# Fitting an antibody to a charged, loop-rich surface

A surface made mostly of loops poses an awkward chemical problem. Its charged side chains and exposed backbone are well served by water, so a binder must replace the interactions it displaces while covering the nonpolar patches between them. The site here, on a YbhB/YbcL family Raf kinase inhibitor-like protein from Microbacteriaceae, mixed acidic residues with arginines, prolines and small hydrophobic groups.

Target sequence: MPNDPYEKLAPVPKLAVRAPFTNGDTLPDANVAPSHGGQGRSPALEWDAVDGAAAYLVTCYDPDAPTMSGFWHWVVYNIPGGVTSLPEGAGTGDEVDLPEGAKAGFNETLGREYRGAAPPAGHGPHRYFFTVSALDATLDIPDNLTGARVNFMAREHVIARGHVHAVFENTGA

Starting antibody Fv: VH: EVQLQESGPSLVKPSQTLSLTCSVTGDSSKKKAWSWIRKFPGNKLEYMGYITSKRTTYYHPSLKSRISITRDTSKNQHYLQLSSVTTEDTATYYCANVKLVYWGEGTLVTVSA VL: DIVLTQSPATLSVTPGDSVSLSCRASQSIMRLLHWYQQKSHESPRLLIKYASNLESGIPSRFSGSGSGTDFTLSINSVETEDFGMYFCQQRVSLPFTFGGGTKLEIK

A model of the two together, with the target as the first chain:
């Protein structure tokens, strides 16, 4: 059975998350790495507002990456509670291109940008989970944390969570 | 306080390269991404492309063979080049930040024999 | 490319009238629709982000609504300074396409 990245998290109410794809769709070329024929841009995301949310945390996570701990493609936290969407390409790595107050954590390559999907050939499809977590406070954390650490520091502040995922396979042509 | 100003020739002959400069004042951030937009006669707007602080570019697919967007961070300027122009490229050209909150005044470029 | 169709093309009103401008997308753009105003000899001005979020400094007589494919910009009690062009733009997919515009003019 494939790893469920949410199975062990403390249960919280769901929030609806939307993208230009639905669960199980092939990840659009816009969101795939240039090395794999894509454009490397973060997808547009939209979610339902959560009463009591001071901030949102948005991540892109591949649990199928061959690292024993997955691969964090994108980490954006402290998105203001009044903001419920990001446009395509928001993940430039520069926080001035994000909503005011938002911060970018480190992806798995230690950059701050959205990192496009680039799975190894011969692995079959990888899953790319776009998760939105509503937080009851802004996070006061070091600015050099990776996705796992940001989620850990946020864990007691999460009041709702939702996601959408897409898949991408490198067939090795 | 943040001000953008386009500069360059107002008349370009067909087949030549259109070259414009956007100068930014009142903004100390060197990390913003910058866009070019044009408005054709008849009020049609077209998002031409952008350049990020890391010099990653996006270009409109219909322009990708003819367009170049570059920047000089030390001068706080960014540039548009559009090669092989035709009369269909006659438009008012605007520079803006990628969020489209700050716009230049626009410059009319006419492509005419 | 995502096509945005604005209607009407021209809307003639008297100051004090309340009006609605329509923008229809060729496919769902969720709520990622922005509205811009452009007065004669001026640059475009961002009015509304994400269908309904008023940009800082924009008068409260402007409001936006809609999601999916159908969007509306409303101006409650039009003032003389409001005459000009209004454009919608989608930001769900590059290129970020604009609508053809609605001209708001004095009757």
């Amino acid at each position: 059975m494939p790893n469920d990245p949410y199975e062990k998290l403390a249960p919280v109410p769901k929030l609806a998350v939307r993208a230009p794809f639905t669960n199980g769709d092939t990840l659009p070329d816009a969101n795939v790495a240039p090395s794999h024929g894509g454009q490397g841009r973060s997808p547009a995301l939209e979610w339902d507002a959560v009463d009591g949310a001071a901030a949102y945390l948005v991540t892109c996570y591949d649990p199928d990456a061959p690292t024993m701990s997955g691969f964090w493609h994108w980490v954006v936290y402290n998105i203001p509670g009044g903001v419920t969407s990001l446009p395509e390409g928001a993940g430039t790595g520069d926080e001035v291109d994000l909503p005011e107050g938002a911060k970018a954590g480190f992806n798995e390559t230690l950059g701050r940008e959205y990192r496009g999907a680039a799975p190894p050939a011969g692995h079959g499809p990888h899953r790319y989970f776009f998760t939105v977590s509503a937080l009851d406070a802004t996070l006061d954390i070091p600015d050099n944390l990776t996705g796992a650490r940001v989620n850990f520091m946020a864990r007691e502040h999460v009041i709702a969570r939702g996601h959408v995922h897409a898949v991408f396979e490198n067939t090795g042509a | 306080e943040v001000q953008l100003q386009e500069s360059g020739p107002s008349l370009v002959k067909p087949s030549q390269t259109l070259s414009l400069t956007c100068s930014v004042t009142g903004d100390s951030s060197k990390k913003k991404a910058w866009s070019w937009i044009r408005k054709f006669p008849g009020n049609k707007l077209e998002y031409m492309g952008y350049i990020t602080s890391k010099r990653t570019t996006y270009y409109h697919p219909s322009l990708k063979s003819r367009i170049s967007i570059t920047r000089d961070t030390s001068k706080n300027q960014h540039y548009l080049q559009l090669s092989s122009v035709t009369t269909e490229d006659t438009a008012t050209y605007y520079c803006a930040n990628v969020k489209l909150v700050y716009w230049g005044e626009g410059t009319l470029v006419t492509v005419s024999a | 490319d995502i096509v945005l169709t604005q209607s009407p093309a021209t809307l003639s009103v008297t100051p004090g009238d309340s009006v609605s401008l329509s923008c229809r997308a060729s496919q769902s753009i969720m709520r990622l629709l922005h509205w811009y105003q452009q007065k004669s000899h001026e640059s475009p001005r961002l009015l509304i982000k994400y269908a309904s979020n008023l940009e800082s400094g924009i008068p409260s007589r402007f409001s936006g609504s809609g999601s999916g494919t159908d969007f509306t910009l409303s101006i409650n009690s039009v003032e003389t300074e409001d005459f000009g062009m209004y454009f919608c733009q989608q930001r769900v997919s590059l290129p970020f396409t604009f609508g053809g515009g609605t001209k708001l003019e004095i009757k």

All structures were predicted by computer, and all outcomes were calculated from their interfaces rather than measured. Binder residues are marked VH or VL, unmarked residues belong to the target, and numbering is sequential along each chain. Each candidate was built from, and compared with, the best design so far, the incumbent.

## Candidate 1

VL Phe96Ile was predicted to bind far more weakly than the starting design. The CDR-L3 phenylalanine had rested against Glu88, and with isoleucine the antibody could not be placed reliably. The ring may have supported the shape of the loop as well as the contact.

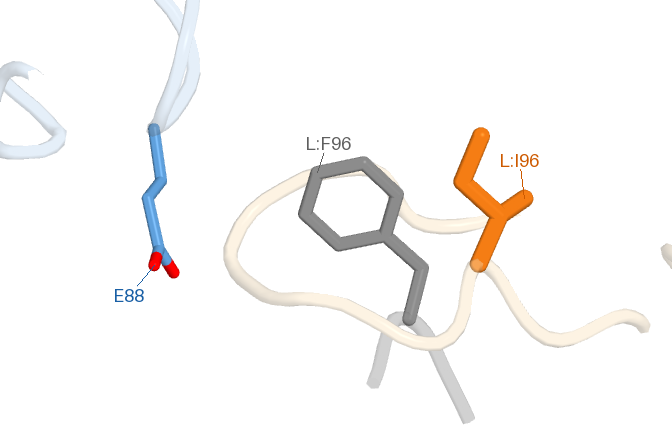
VL Phe96Ile beside Glu88, with the old side chain gray, the new one orange and the target blue. Dashes in these pictures mark polar contacts in a single prediction; some don't hold up in repeat predictions, and the text doesn't count them.

## Candidate 2

VL Met30Leu was predicted to bind more tightly and became the incumbent. In CDR-L1, methionine had touched Arg18, Ala19, Ala44 and Glu46, and leucine kept all but Ala44. The contacts alone did not explain the gain, although a less flexible side chain may cost less to immobilize.

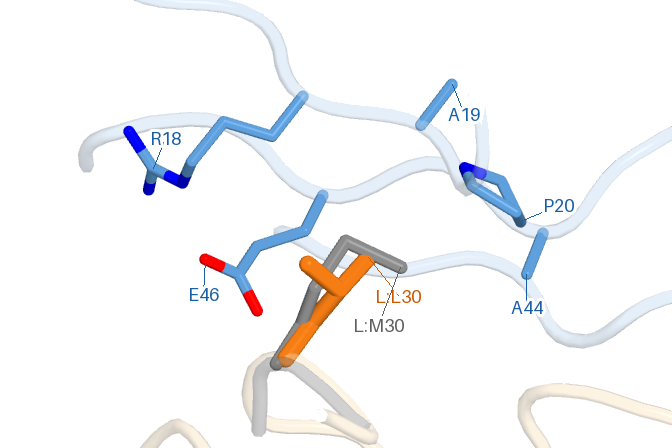
VL Met30Leu near Arg18, Ala19, Ala44 and Glu46.

## Candidate 3

Combining VH Tyr50Ser, VH Thr52Phe, VH Lys99Val and VL Ser93His gave much weaker predicted binding. VH Tyr50 and VH Thr52 had lain against Val96, VH Lys99 had engaged Asp97 and the Leu98 backbone, and VL Ser93 had grazed Glu88. No dependable binding arrangement emerged, and no single substitution could be blamed.

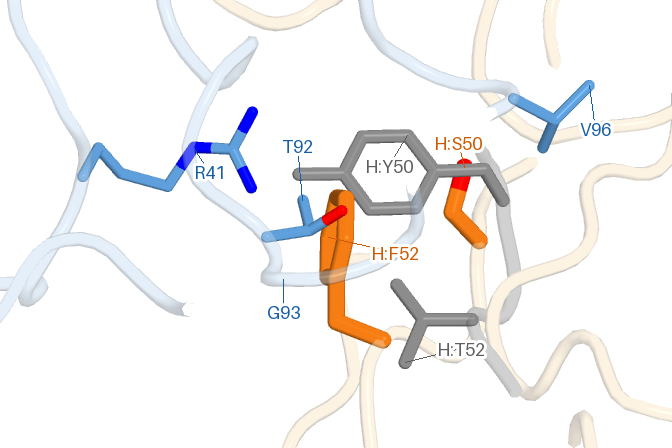
VH Thr52Phe and VH Tyr50Ser with Arg41, Thr92, Gly93 and Val96.

## Candidate 4

With VH Lys99Arg, VL Leu30Met, VL Val92Phe and VL Leu94Phe, the antibody was expected to bind far more weakly. VL Phe92 reached Pro20, and the VL Phe94 backbone hydrogen-bonded to Glu88. However, VH Arg99 lacked lysine's bond to the Leu98 backbone, VL Leu32 traded Ser85 for Ala44, and methionine reversed the earlier favorable substitution. Any of these might have offset the added contacts.

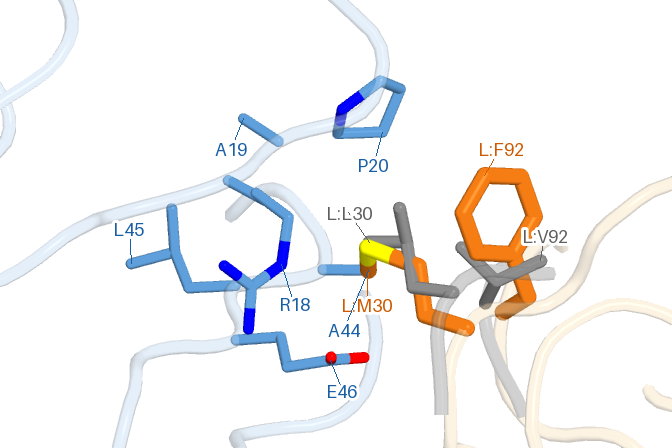
VL Leu30Met and VL Val92Phe near Arg18, Pro20, Ala44 and Glu46.

## Candidate 5

VH Thr52Val, VH Tyr58Leu, VL Leu30Val and VL Leu94Phe together sharply weakened predicted binding. The replaced residues had touched Val96, Arg41 and the patch around Ala19, so both chains' contacts were affected at once. The resulting complex was too uncertain to interpret.

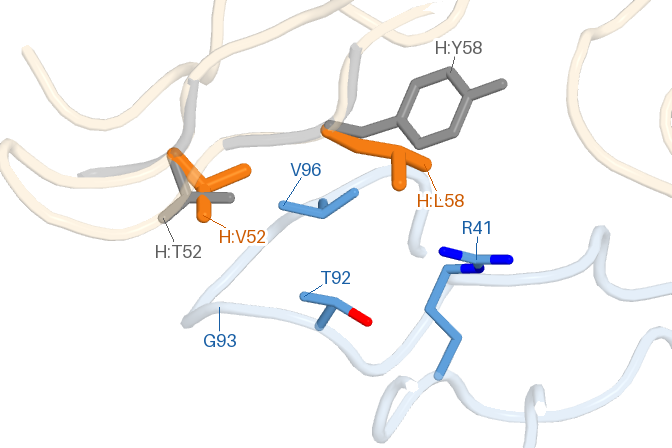
VH Thr52Val and VH Tyr58Leu, overlaid on the incumbent's pose, near Arg41 and Val96.

## Candidate 6

The candidate carrying VH Tyr50Ser, VH Thr52Ala, VH Tyr58Trp and VL Tyr50Asn was predicted to bind more weakly. Both shortened CDR-H2 side chains lost Val96, while tryptophan still only brushed Arg41. VL Asn50 hydrogen-bonded to Ser85, but the backbone bond between VL Arg91 and Glu88 disappeared. The new polar contact apparently did not repay these losses.

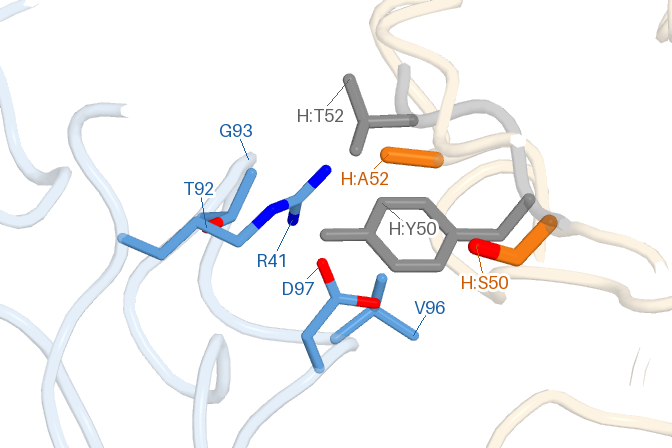
VH Thr52Ala and VH Tyr50Ser with Thr92, Gly93, Val96 and Asp97.

## Candidate 7

VL Leu94Tyr was predicted to bind far more tightly and was carried forward. In the incumbent, leucine had leaned only on Arg41. Tyrosine kept that contact, extended over Glu88 and Gly89, and hydrogen-bonded to Glu88 through its own backbone. A flat ring probably suited this spot because it could cover both the aliphatic stems of charged residues and the exposed glycine. Elsewhere, VH Lys54 settled against Asp94 and VL Leu32 against Ala44, while VH Val98 eased away from Asp97.

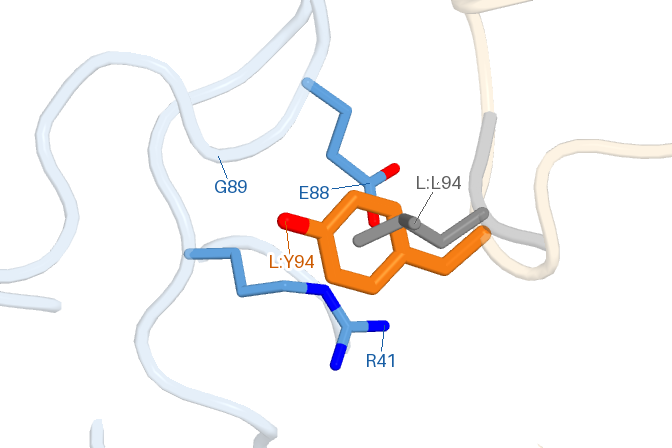
VL Leu94Tyr with Arg41, Glu88 and Gly89.

## Candidate 8

VL Leu30Trp left predicted binding about the same, so leucine stayed. The indole added Ala44 and Leu45 and hydrogen-bonded to Glu46. Neighboring VL Arg31 escaped the like charge of Arg18 but lost its packing and backbone bond with Glu46, suggesting that gains and losses cancelled.

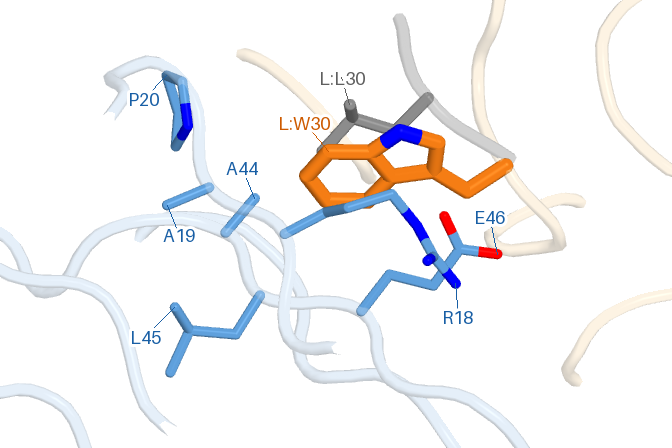
VL Leu30Trp among Arg18, Ala19, Ala44, Leu45 and Glu46.

## Candidate 9

VL Ser93Lys made no appreciable difference to computed affinity and was not kept. Lysine, like serine, only skimmed Glu88. An opposite charge nearby did not produce a salt bridge.

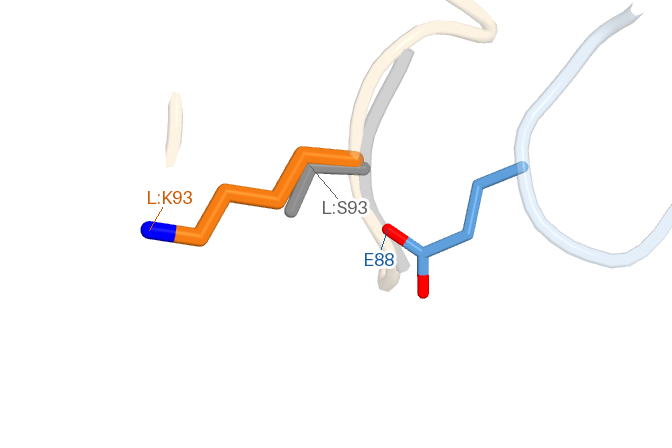
VL Ser93Lys beside Glu88.

## Candidate 10

With VH Ala33Tyr, the antibody was predicted to bind more weakly. Alanine had scarcely reached Val96, whereas tyrosine pressed against it and hydrogen-bonded to the Glu95 backbone. These contacts did not account for the decline, though the ring may have been costly to accommodate.

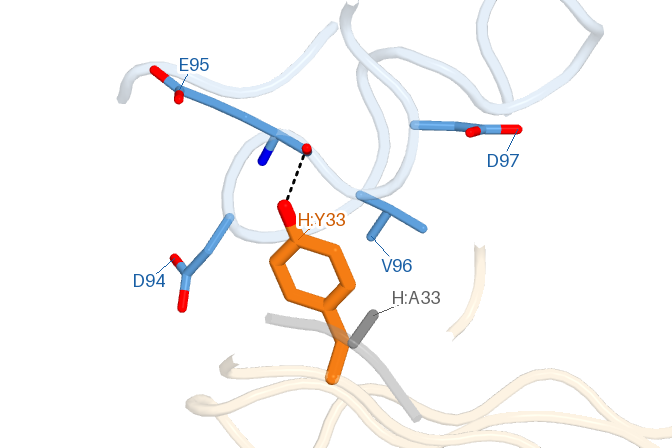
VH Ala33Tyr near Asp94, Glu95, Val96 and Asp97.

## Candidate 11

VH Lys31Arg was predicted to bind about as tightly as the incumbent, which remained. Lysine had made no lasting contact, and arginine merely grazed Asp94 and Val96, while VH Lys99 lost its packing against Asp97.

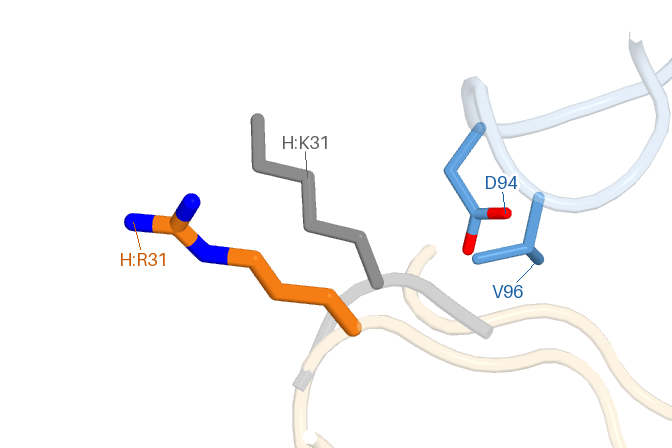
VH Lys31Arg with Asp94 and Val96.

## Candidate 12

VH Lys99Leu weakened predicted binding. Leucine preserved the contact with Asp97, but the hydrogen bond to the Leu98 backbone vanished. Because this substitution came alone, it suggested that lysine's amino group contributed something a hydrocarbon could not.

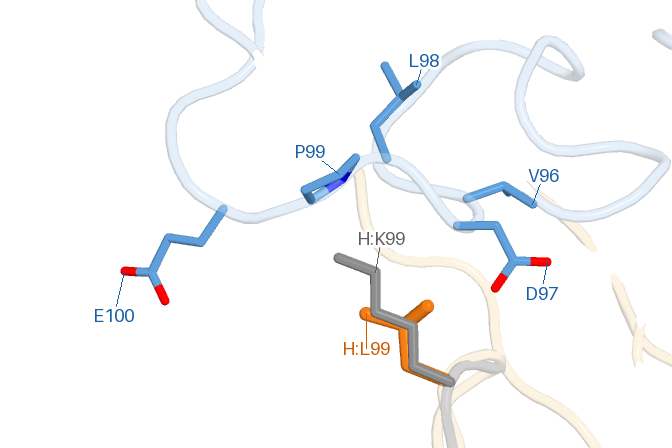
VH Lys99Leu near Val96, Asp97 and Leu98.

## Candidate 13

The combination of VH Lys32Tyr, VH Val98Lys, VL Leu30Phe and VL Val92Phe was predicted to bind more tightly, and all four entered the incumbent. VH Tyr32 covered Val96, where lysine had found no stable partner. VH Lys98 lay against Asp97 and hydrogen-bonded to the backbones of Gly89 and Thr92, which valine's side chain could not do. VL Phe30 added Ala44 and Leu45, and VL Phe92 added Pro20.

Among other shifts, the VH Ala33 backbone bonded to Asp97 and VL Phe96 left Glu88. Broader packing and new backbone bonds plausibly both helped, but the credit belonged to the set.

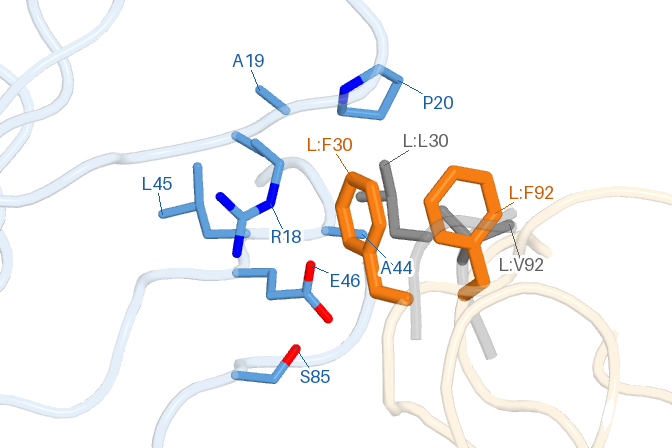
VL Leu30Phe and VL Val92Phe with Arg18, Pro20, Ala44, Leu45 and Glu46.

## Candidate 14

Predicted binding was essentially unchanged by VL Ser93Gly, and serine was retained. Both residues made only glancing contact with Glu88. Together with the lysine result, this implied that the side chain here mattered little.

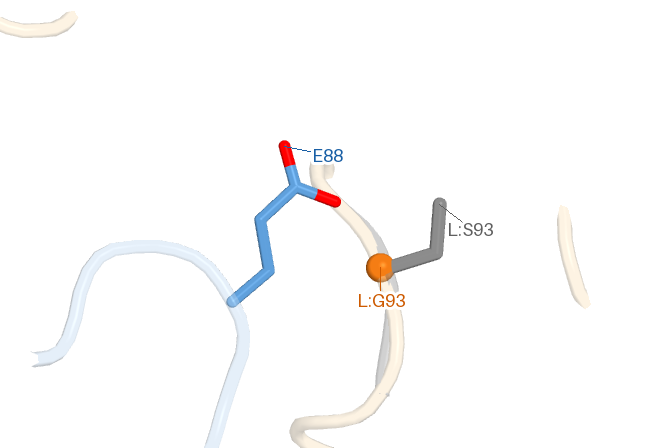
VL Ser93Gly beside Glu88.

## Candidate 15

VH Tyr32Lys, VH Lys98Gly, VL Phe92Val and VL Tyr94Phe yielded a candidate predicted to bind far more weakly. Both VH positions lost steady contact with the target, and VL Val92 no longer reached Pro20. VL Phe94 kept Arg41 and its backbone bond to Glu88 but stopped packing against Glu88 and Gly89. That hinted at a role for the tyrosine hydroxyl, although its removal was never tested alone.

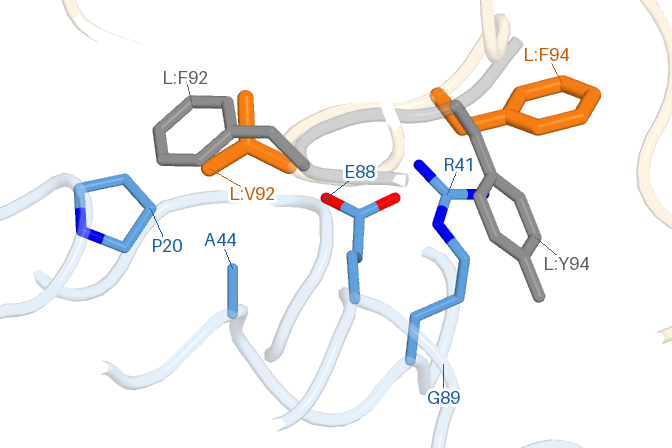
VL Tyr94Phe and VL Phe92Val with Pro20, Arg41, Ala44, Glu88 and Gly89.

## Candidate 16

After VH Tyr58Phe, VL Phe30Glu, VL Leu32Asp and VL Phe92Asp, predicted affinity fell steeply. The three VL side chains had covered patches around Ala19, Pro20, Ala44 and Pro87, and the variant found no convincing placement. Burying carboxylates there, near acidic Glu46 and Glu88, was probably unfavorable.

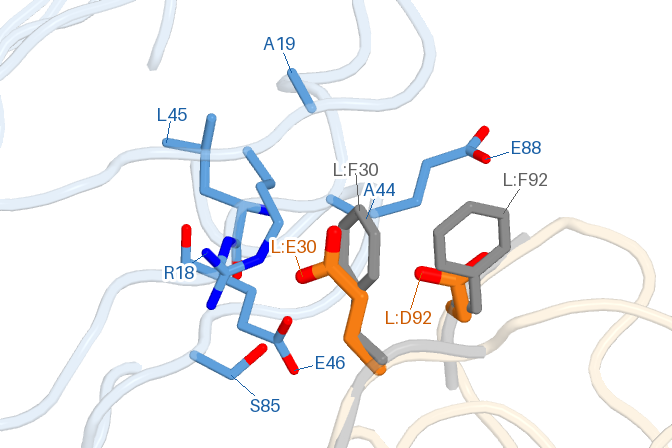
VL Phe30Glu and VL Phe92Asp, overlaid on the incumbent's pose, near Arg18, Ala44, Glu46 and Glu88.

## What this target wants from a binder

Candidate 13 was the best design overall and was predicted to bind far more tightly than the start. It carried VH Lys32Tyr, VH Val98Lys, VL Met30Phe (by way of leucine), VL Val92Phe and VL Leu94Tyr.

Final sequence: VH: EVQLQESGPSLVKPSQTLSLTCSVTGDSSKKYAWSWIRKFPGNKLEYMGYITSKRTTYYHPSLKSRISITRDTSKNQHYLQLSSVTTEDTATYYCANKKLVYWGEGTLVTVSA VL: DIVLTQSPATLSVTPGDSVSLSCRASQSIFRLLHWYQQKSHESPRLLIKYASNLESGIPSRFSGSGSGTDFTLSINSVETEDFGMYFCQQRFSYPFTFGGGTKLEIK

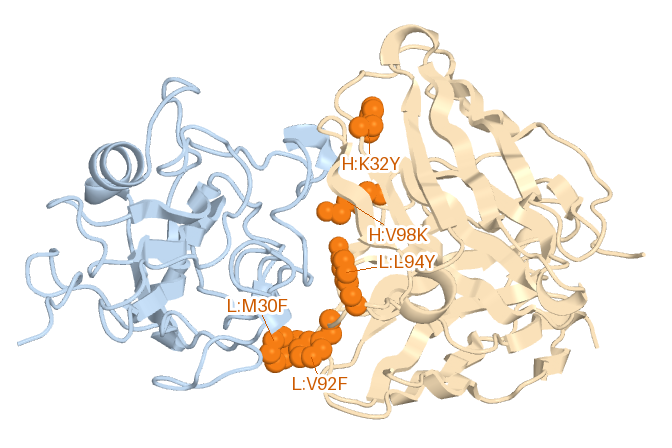
The final complex, with the target pale blue, the binder pale orange and side chains that differ from the start as orange spheres.

On VL, the predictions favored broad, uncharged side chains. The clearest case was VL Tyr94 across Arg41, Glu88 and Gly89. VL position 30 suited a substantial hydrophobic residue, although tryptophan offered no advantage over leucine. The best design paired VL Phe30 with VL Phe92 around Ala44, while VL Leu32 and VL Tyr50 covered the stretch around Ser85.

On VH, they favored long hydrogen-bond donors reaching the target's backbone: VH Lys99 and, on the evidence of grouped substitutions only, VH Lys98. Around these, VH Tyr32 covered Val96, VH Tyr50 and VH Thr52 met Thr92 and Gly93, and the unvaried VH Ser53 and VH Lys54 supplied polar partners for Asp94.

The predictions argued against a bulky ring at VH position 33, leucine at VH position 99 and isoleucine in place of VL Phe96. Combinations that trimmed CDR-H2 or put acids on the hydrophobic VL face also fared poorly. Changes at the fringe, at VH position 31 and VL position 93, offered little, and extra contacts alone did not guarantee tighter predicted binding.